# Fitting an antibody to a HigA2-like helix-turn-helix protein

A glutamate one step from the end of the target chain sits among the heavy-chain loops of the starting antibody Fv, while the light chain rests against nearby helices. The target is a HigA2-like helix-turn-helix domain-containing protein from Pseudomonadota.

Target sequence: MIEIEEGSKNVYADLGMADAGDMILKAQLVTKIGELIERRKWSKPQVADALDIPQSELSHILCGHFRSMSKAKMLDYLTKLEET

Starting antibody: VH: EVQLQESGPSLVKPSQTLSLTCSVTGDSVSKRLWSWIRKFPGNKLEYMGYINALGGTYYHPSLKSRISITRDTSKNQHYLQLSSVTTEDTATYYCANTARGYWGEGTLVTVSA VL: DIVLTQSPATLSVTPGDSVSLSCRASQSVLEFLHWYQQKSHESPRLLIKYEEYLESGIPSRFSGSGSGTDFTLSINSVETEDFGMYFCQQSMIYPYTFGGGTKLEIK

In silico complex, binder last:
Amino acid sequence: MIEIEEGSKNVYADLGMADAGDMILKAQLVTKIGELIERRKWSKPQVADALDIPQSELSHILCGHFRSMSKAKMLDYLTKLEET
Amino acid sequence: EVQLQESGPSLVKPSQTLSLTCSVTGDSVSKRLWSWIRKFPGNKLEYMGYINALGGTYYHPSLKSRISITRDTSKNQHYLQLSSVTTEDTATYYCANTARGYWGEGTLVTVSA
Amino acid sequence: DIVLTQSPATLSVTPGDSVSLSCRASQSVLEFLHWYQQKSHESPRLLIKYEEYLESGIPSRFSGSGSGTDFTLSINSVETEDFGMYFCQQSMIYPYTFGGGTKLEIK
């Protein structure tokens, strides 16, 4: 299953109202991950390999497509990146 | 089944250097971030610093002039050195990887004349 | 440094009671707040990481809630093995800091 919510138009705006606080926290976590990657000057392949995920999934996360992703998974990614 | 074990002297004299070893089994010292944490009498915990997978270090600002964290990846060990100790450095010292929940058993080090 | 203030300092309860332990941060730590248990003569044991995620092997009677600056560890129906010290710890900004602890003791 690629993403259930990828085909929903305007769902992000509606979900943002209902779970705005949760989405803000996820965005902050993704931003922190992105800043770490930039500071280390890692390429997308290097990051994807370190996280053991497809490059397409990494690109989706960094472009703001993380609605279906759990906070636990994002925090696990941050931990793995911080150790390197 | 990752295990961490601290070792070193339990008694150190003031002005000397405290040296501790953390032996790691079940994981690779070269692949993780490893920290030292101490617990003072009275249950106050202090994060002292780390060494990461690339050999980079971080030290608590209050300790930066006297602390050194190093590693030997061939022995799968990492080390704490704390110089110029005083009685205020008496504590139980732990090696840890806090993000993964790995903690050693801890070793009490007493600084006394 | 981020100061973590735990309350109460001591909590006396009877086995079977349900309790809540508080941790307040001097500034937001987002979700980077963790809970430890430490019994006499033992190392700290990670119970909950990232505010709400229960570590493997920890009984489901433990749960965490909160975010930002206000966090709670809840124990539903305290068992005799649960008595000891509980610490919160933040990993938002180095140096990592710990709360002063809450002692959970038998009434």

All structures and outcomes here are computational predictions, not measurements, and still need confirming by experiment. Numbering runs sequentially along each chain rather than following an antibody scheme. Each mutant is compared with the template, the best design so far. Mutations come in pairs, so their individual effects remain inferences.

## Around the target's C-terminus

What happens with heavy-chain L33->F and N52->Y? L33 lies against target E83, which N52 only grazes. The mutant is expected to reduce affinity, and the template stays. Its placement is uncertain, but two added rings may crowd the end of the target chain.

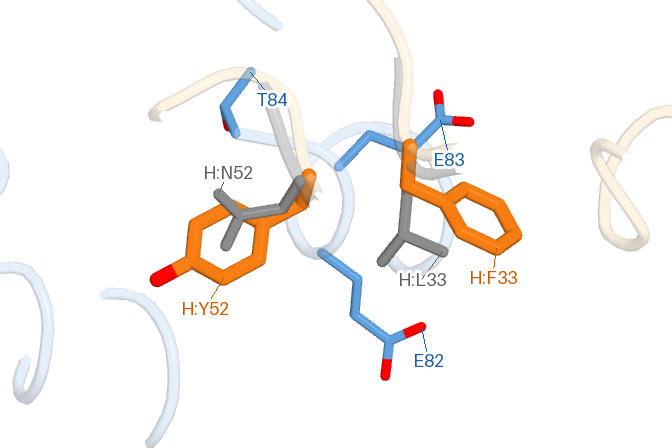
Heavy-chain L33->F and N52->Y are laid onto the template's pose near target E82, E83 and T84, with old side chains gray, new ones orange and target residues blue. Here and below, any dashes link polar atoms that lie close in one sampled model; only those that persist from model to model count as bonds in the text.

How do heavy-chain R100->L and light-chain L30->F fare? R100 forms a salt bridge with target E83, and L30 contacts target Q28. This pair is expected to enhance affinity and becomes the template. L100 now packs against E83, and F30 against Q28. Nearby, the backbone hydrogen bond to E83 passes from heavy-chain A53 to L33, while A53 bonds to target T84. This rearranged backbone pairing may outweigh the lost salt bridge.

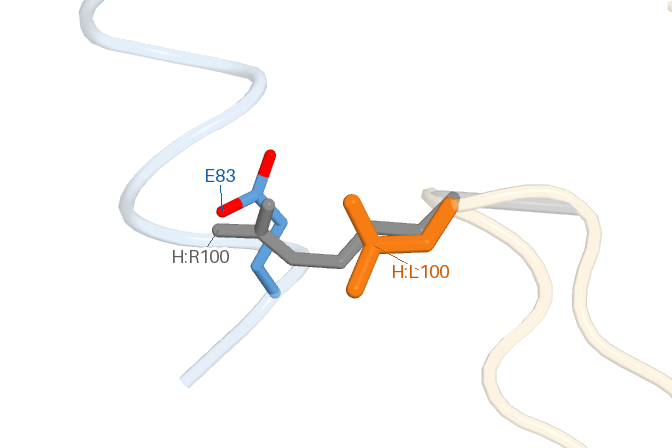
Heavy-chain R100->L is shown beside target E83, with the old binder laid onto the new pose.

## Contacts on the helices and the tail

What follows from light-chain F30->M and Y50->D? F30 covers target Q28, and Y50 rests on target L75 and L78. A large reduction in affinity is expected, so neither is kept. No reliable pose emerges, though a short, charged aspartate is probably a poor neighbour for two leucines.

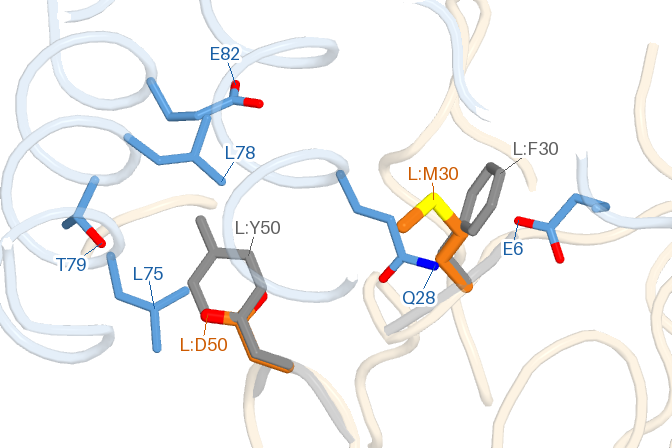
Light-chain Y50->D and F30->M are laid onto the template's pose near target Q28, L75 and L78.

What about heavy-chain R32->K with light-chain Y94->G? R32 pairs with the charge of target E83, and Y94 lies along target R39. The mutant is expected to reduce affinity sharply and is dropped. Its contacts are unresolved. Lysine keeps the charge but lacks arginine's forked hydrogen-bonding tip, while glycine removes a ring and may loosen the loop.

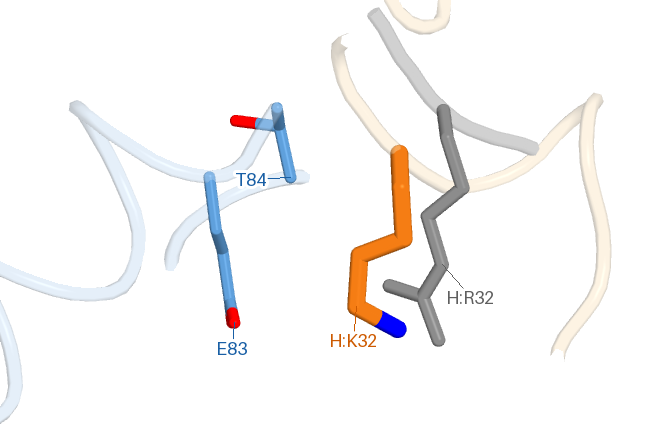
Heavy-chain R32->K is shown near target E83 and T84.

Where do light-chain Y50->K and M92->A lead? Y50 covers target L75 and L78, and the backbone of M92 hydrogen-bonds to target K32. Affinity is expected to fall, and the template stands. The model cannot place this mutant firmly. Alanine could still make the backbone bond, so suspicion leans toward lysine on the leucine patch.

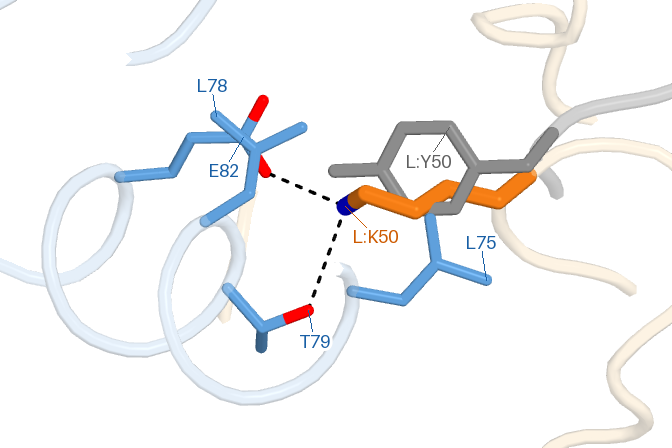
Light-chain Y50->K is shown near target L75, L78, T79 and E82.

What is the effect of heavy-chain L33->M and A53->F? Both old residues touch target T84, and their backbones bond to the target's backbone at E83 and T84, respectively. These mutations are expected to reduce affinity and are set aside. With no dependable pose, one guess is that phenylalanine is too bulky where backbones approach so closely.

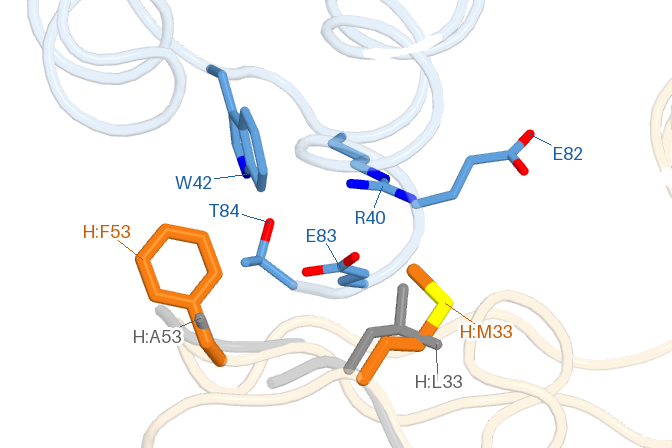
Heavy-chain L33->M and A53->F are shown near target R40, W42, E83 and T84.

How does heavy-chain L100->K combine with light-chain Y50->F? L100 touches target E83, and Y50 sits on target L75 and L78. The pair is expected to reduce affinity greatly and is discarded. The binding geometry is unclear. Phenylalanine lacks the hydroxyl that could bond to target T79, and a positive charge near E83 evidently guarantees no benefit.

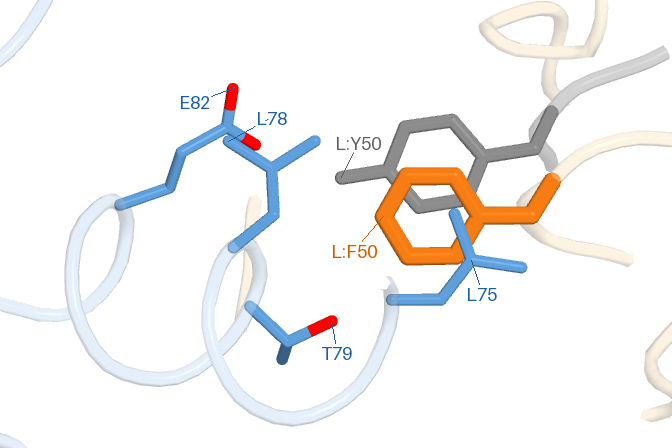
Light-chain Y50->F is shown near target L75, L78, T79 and E82.

What do light-chain F32->L and M92->R bring? F32 lies against target L29, K32 and L78, while M92 bonds to target K32 through its backbone. This mutant is expected to enhance affinity greatly and becomes the template. L32 retains only the K32 contact. R92 keeps the backbone bond and adds a salt bridge to target E35, despite approaching the like charge of K32. Light-chain Y96 also gains packing against target E82. The new bridge may help, and the smaller leucine may let the loops settle closer.

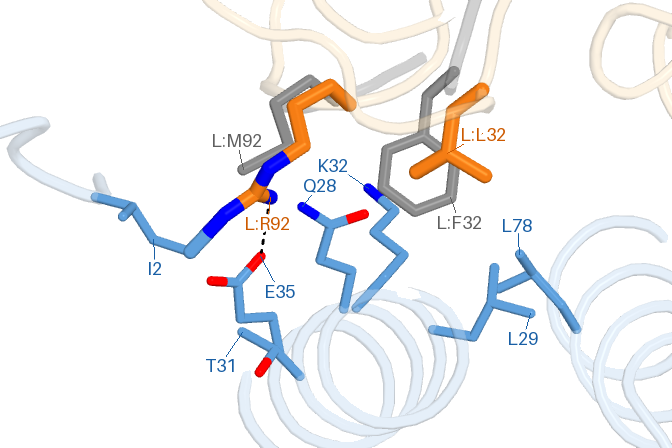
Light-chain F32->L and M92->R are shown near target L29, K32, E35 and L78.

## The heavy-chain loops and their light-chain neighbours

What results from heavy-chain N52->L and light-chain Y50->W? N52 brushes target W42 and T84. Y50 contacts target L75 and L78 and hydrogen-bonds to T79. Affinity is expected to drop steeply, so the template stays. L52 reaches target R40 and T84, but W50 keeps only L75, and the backbone pairing with the target's tail shifts. Tyrosine's size and hydroxyl seem a better fit for this helix.

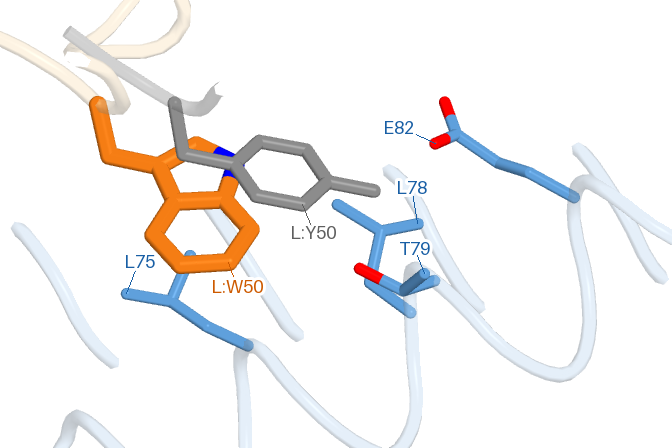
Light-chain Y50->W is shown near target L75, L78, T79 and E82.

How do heavy-chain L33->D and light-chain I93->F behave? L33 touches target T84 and shares a backbone bond with E83, whereas I93 scarcely meets target K32. The mutant is expected to reduce affinity severely and is left behind. Its pose is uncertain, but aspartate would plausibly be repelled by the acidic tail.

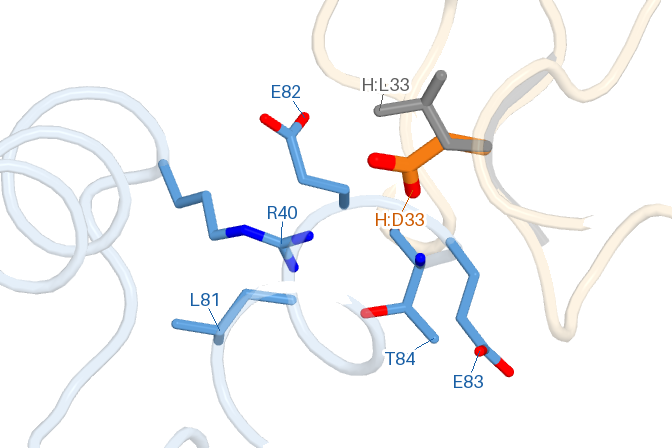
Heavy-chain L33->D is laid onto the template's pose near target R40, E82, E83 and T84.

What comes of heavy-chain L54->F and L100->N? L54 leans on target W42, and L100 on target E83. Expected affinity is essentially unchanged, and the template is retained. F54 still contacts W42, N100 hydrogen-bonds to E83, and light-chain K49 gains a bond to target T79. The new interactions may simply be worth about as much as the old.

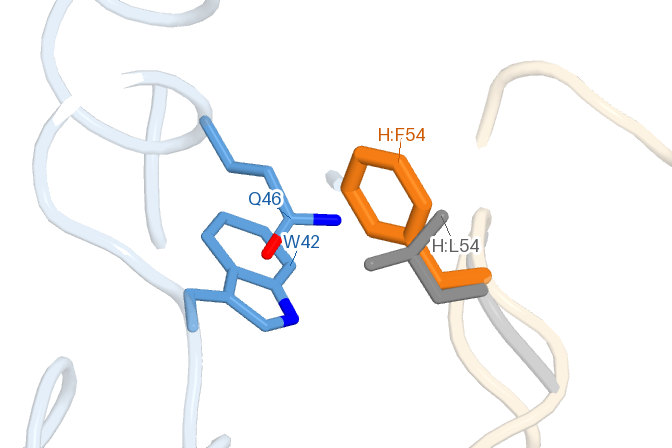
Heavy-chain L54->F is shown near target W42 and Q46.

And heavy-chain L100->N with light-chain F30->Q? The old side chains rest against target E83 and Q28, respectively. This combination is expected to reduce affinity heavily and is not kept. No trustworthy pose is available. Since N100 is tolerated alongside heavy-chain F54, the polar glutamine is the likelier cause, although F54 could have masked a cost.

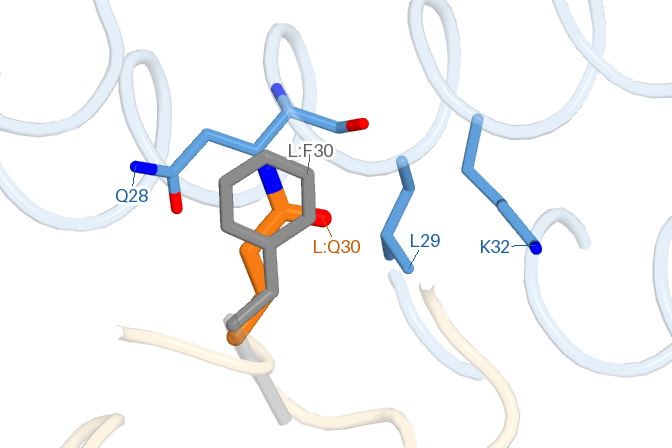
Light-chain F30->Q is shown near target Q28, L29 and K32.

## Across the central helix and its flanks

What follows heavy-chain Y58->F and light-chain Y96->S? Y58 skims target R39. Y96 hydrogen-bonds to target K32 and E82 and packs against the latter. Reduced affinity is expected, and the template remains. F58 still skims R39, but S96 makes no lasting contact. New bonds from light-chain K49 to target T79 and light-chain Y50 to E82 do not compensate. Serine is probably too short to link the two target helices.

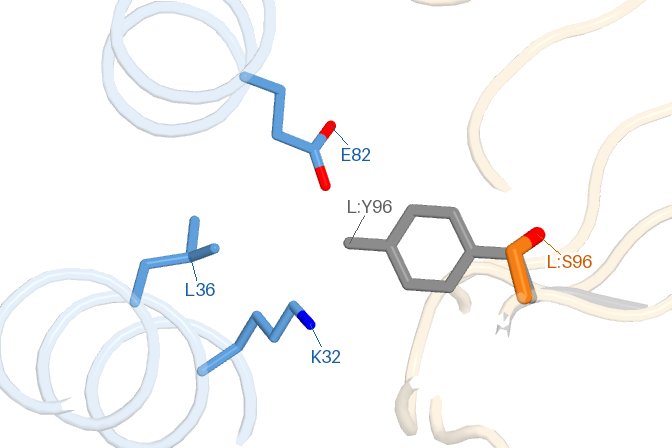
Light-chain Y96->S is shown near target K32, L36 and E82.

How do heavy-chain N52->D and A53->S perform? N52 only brushes target W42 and T84, while A53 touches T84 and shares a backbone bond with it. The pair is expected to enhance affinity and becomes the template. D52 packs against target R40 and W42, forming a salt bridge with the first and a hydrogen bond with the second. S53 adds a bond to the T84 backbone. Heavy-chain Y50 and L54 also gain contacts with target R40 and Q46, respectively. These small polar groups appear to find partners without crowding the tail.

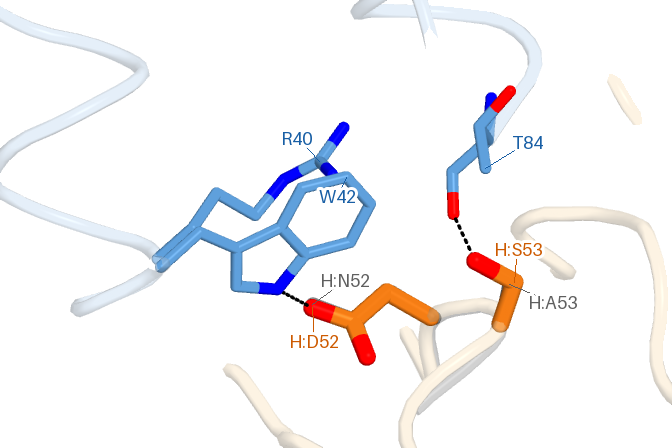
Heavy-chain N52->D and A53->S are shown near target R40, W42 and T84.

What happens with light-chain F30->L and E52->Y? F30 contacts target Q28, and E52 forms a salt bridge with target K71. The mutant is expected to leave affinity about level, so the template stays. L30 touches target L25 and Q28, and light-chain L32 reaches L29. Y52 only grazes K71, however, and light-chain R92 loses its bridge to target E35. Added packing may offset the lost charge pairs.

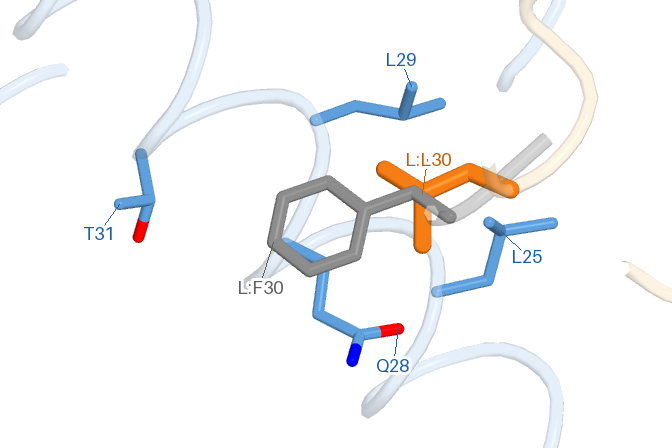
Light-chain F30->L is shown near target L25, Q28, L29 and T31.

## What this target wants

The best design carries heavy-chain N52->D, A53->S and R100->L with light-chain L30->F, F32->L and M92->R. Its interface is confidently modelled, and it is expected to enhance affinity greatly over the starting antibody.

Its sequence: VH: EVQLQESGPSLVKPSQTLSLTCSVTGDSVSKRLWSWIRKFPGNKLEYMGYIDSLGGTYYHPSLKSRISITRDTSKNQHYLQLSSVTTEDTATYYCANTALGYWGEGTLVTVSA VL: DIVLTQSPATLSVTPGDSVSLSCRASQSVFELLHWYQQKSHESPRLLIKYEEYLESGIPSRFSGSGSGTDFTLSINSVETEDFGMYFCQQSRIYPYTFGGGTKLEIK

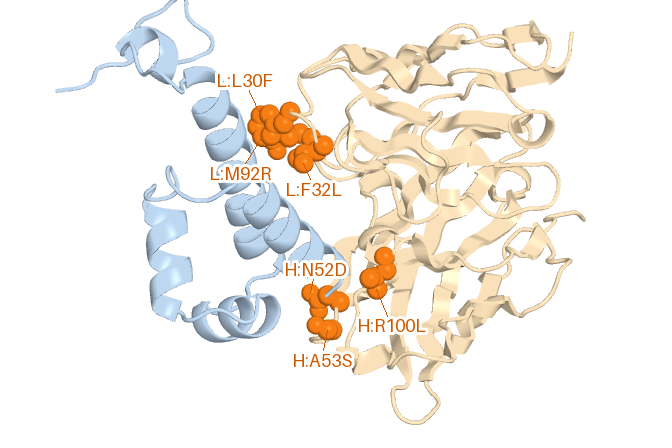
The whole final complex is shown with the target pale blue, the binder pale orange and side chains that differ from the start as orange spheres.

On the heavy chain, the predictions favor backbone pairing with target E83 and T84 through L33 and a small residue at 53, with R32 supplying a positive charge for E83. Aspartate at 52 suits target R40 and W42. Position 100 need not be charged.

On the light chain, they favor tyrosine at 50 for target L75, L78 and T79, and tyrosine at 96 to span target K32 and E82. Leucine at 32 works together with arginine at 92, which reaches target E35. Position 30 appears to suit phenylalanine or leucine against target Q28, and Y94 is worth keeping against R39.

With the caution that no mutation is tested alone, the predictions argue against bulky rings at heavy-chain 33, 52 and 53, an acid at heavy-chain 33, glutamine at light-chain 30, and replacing the tyrosines at light-chain 50, 94 and 96.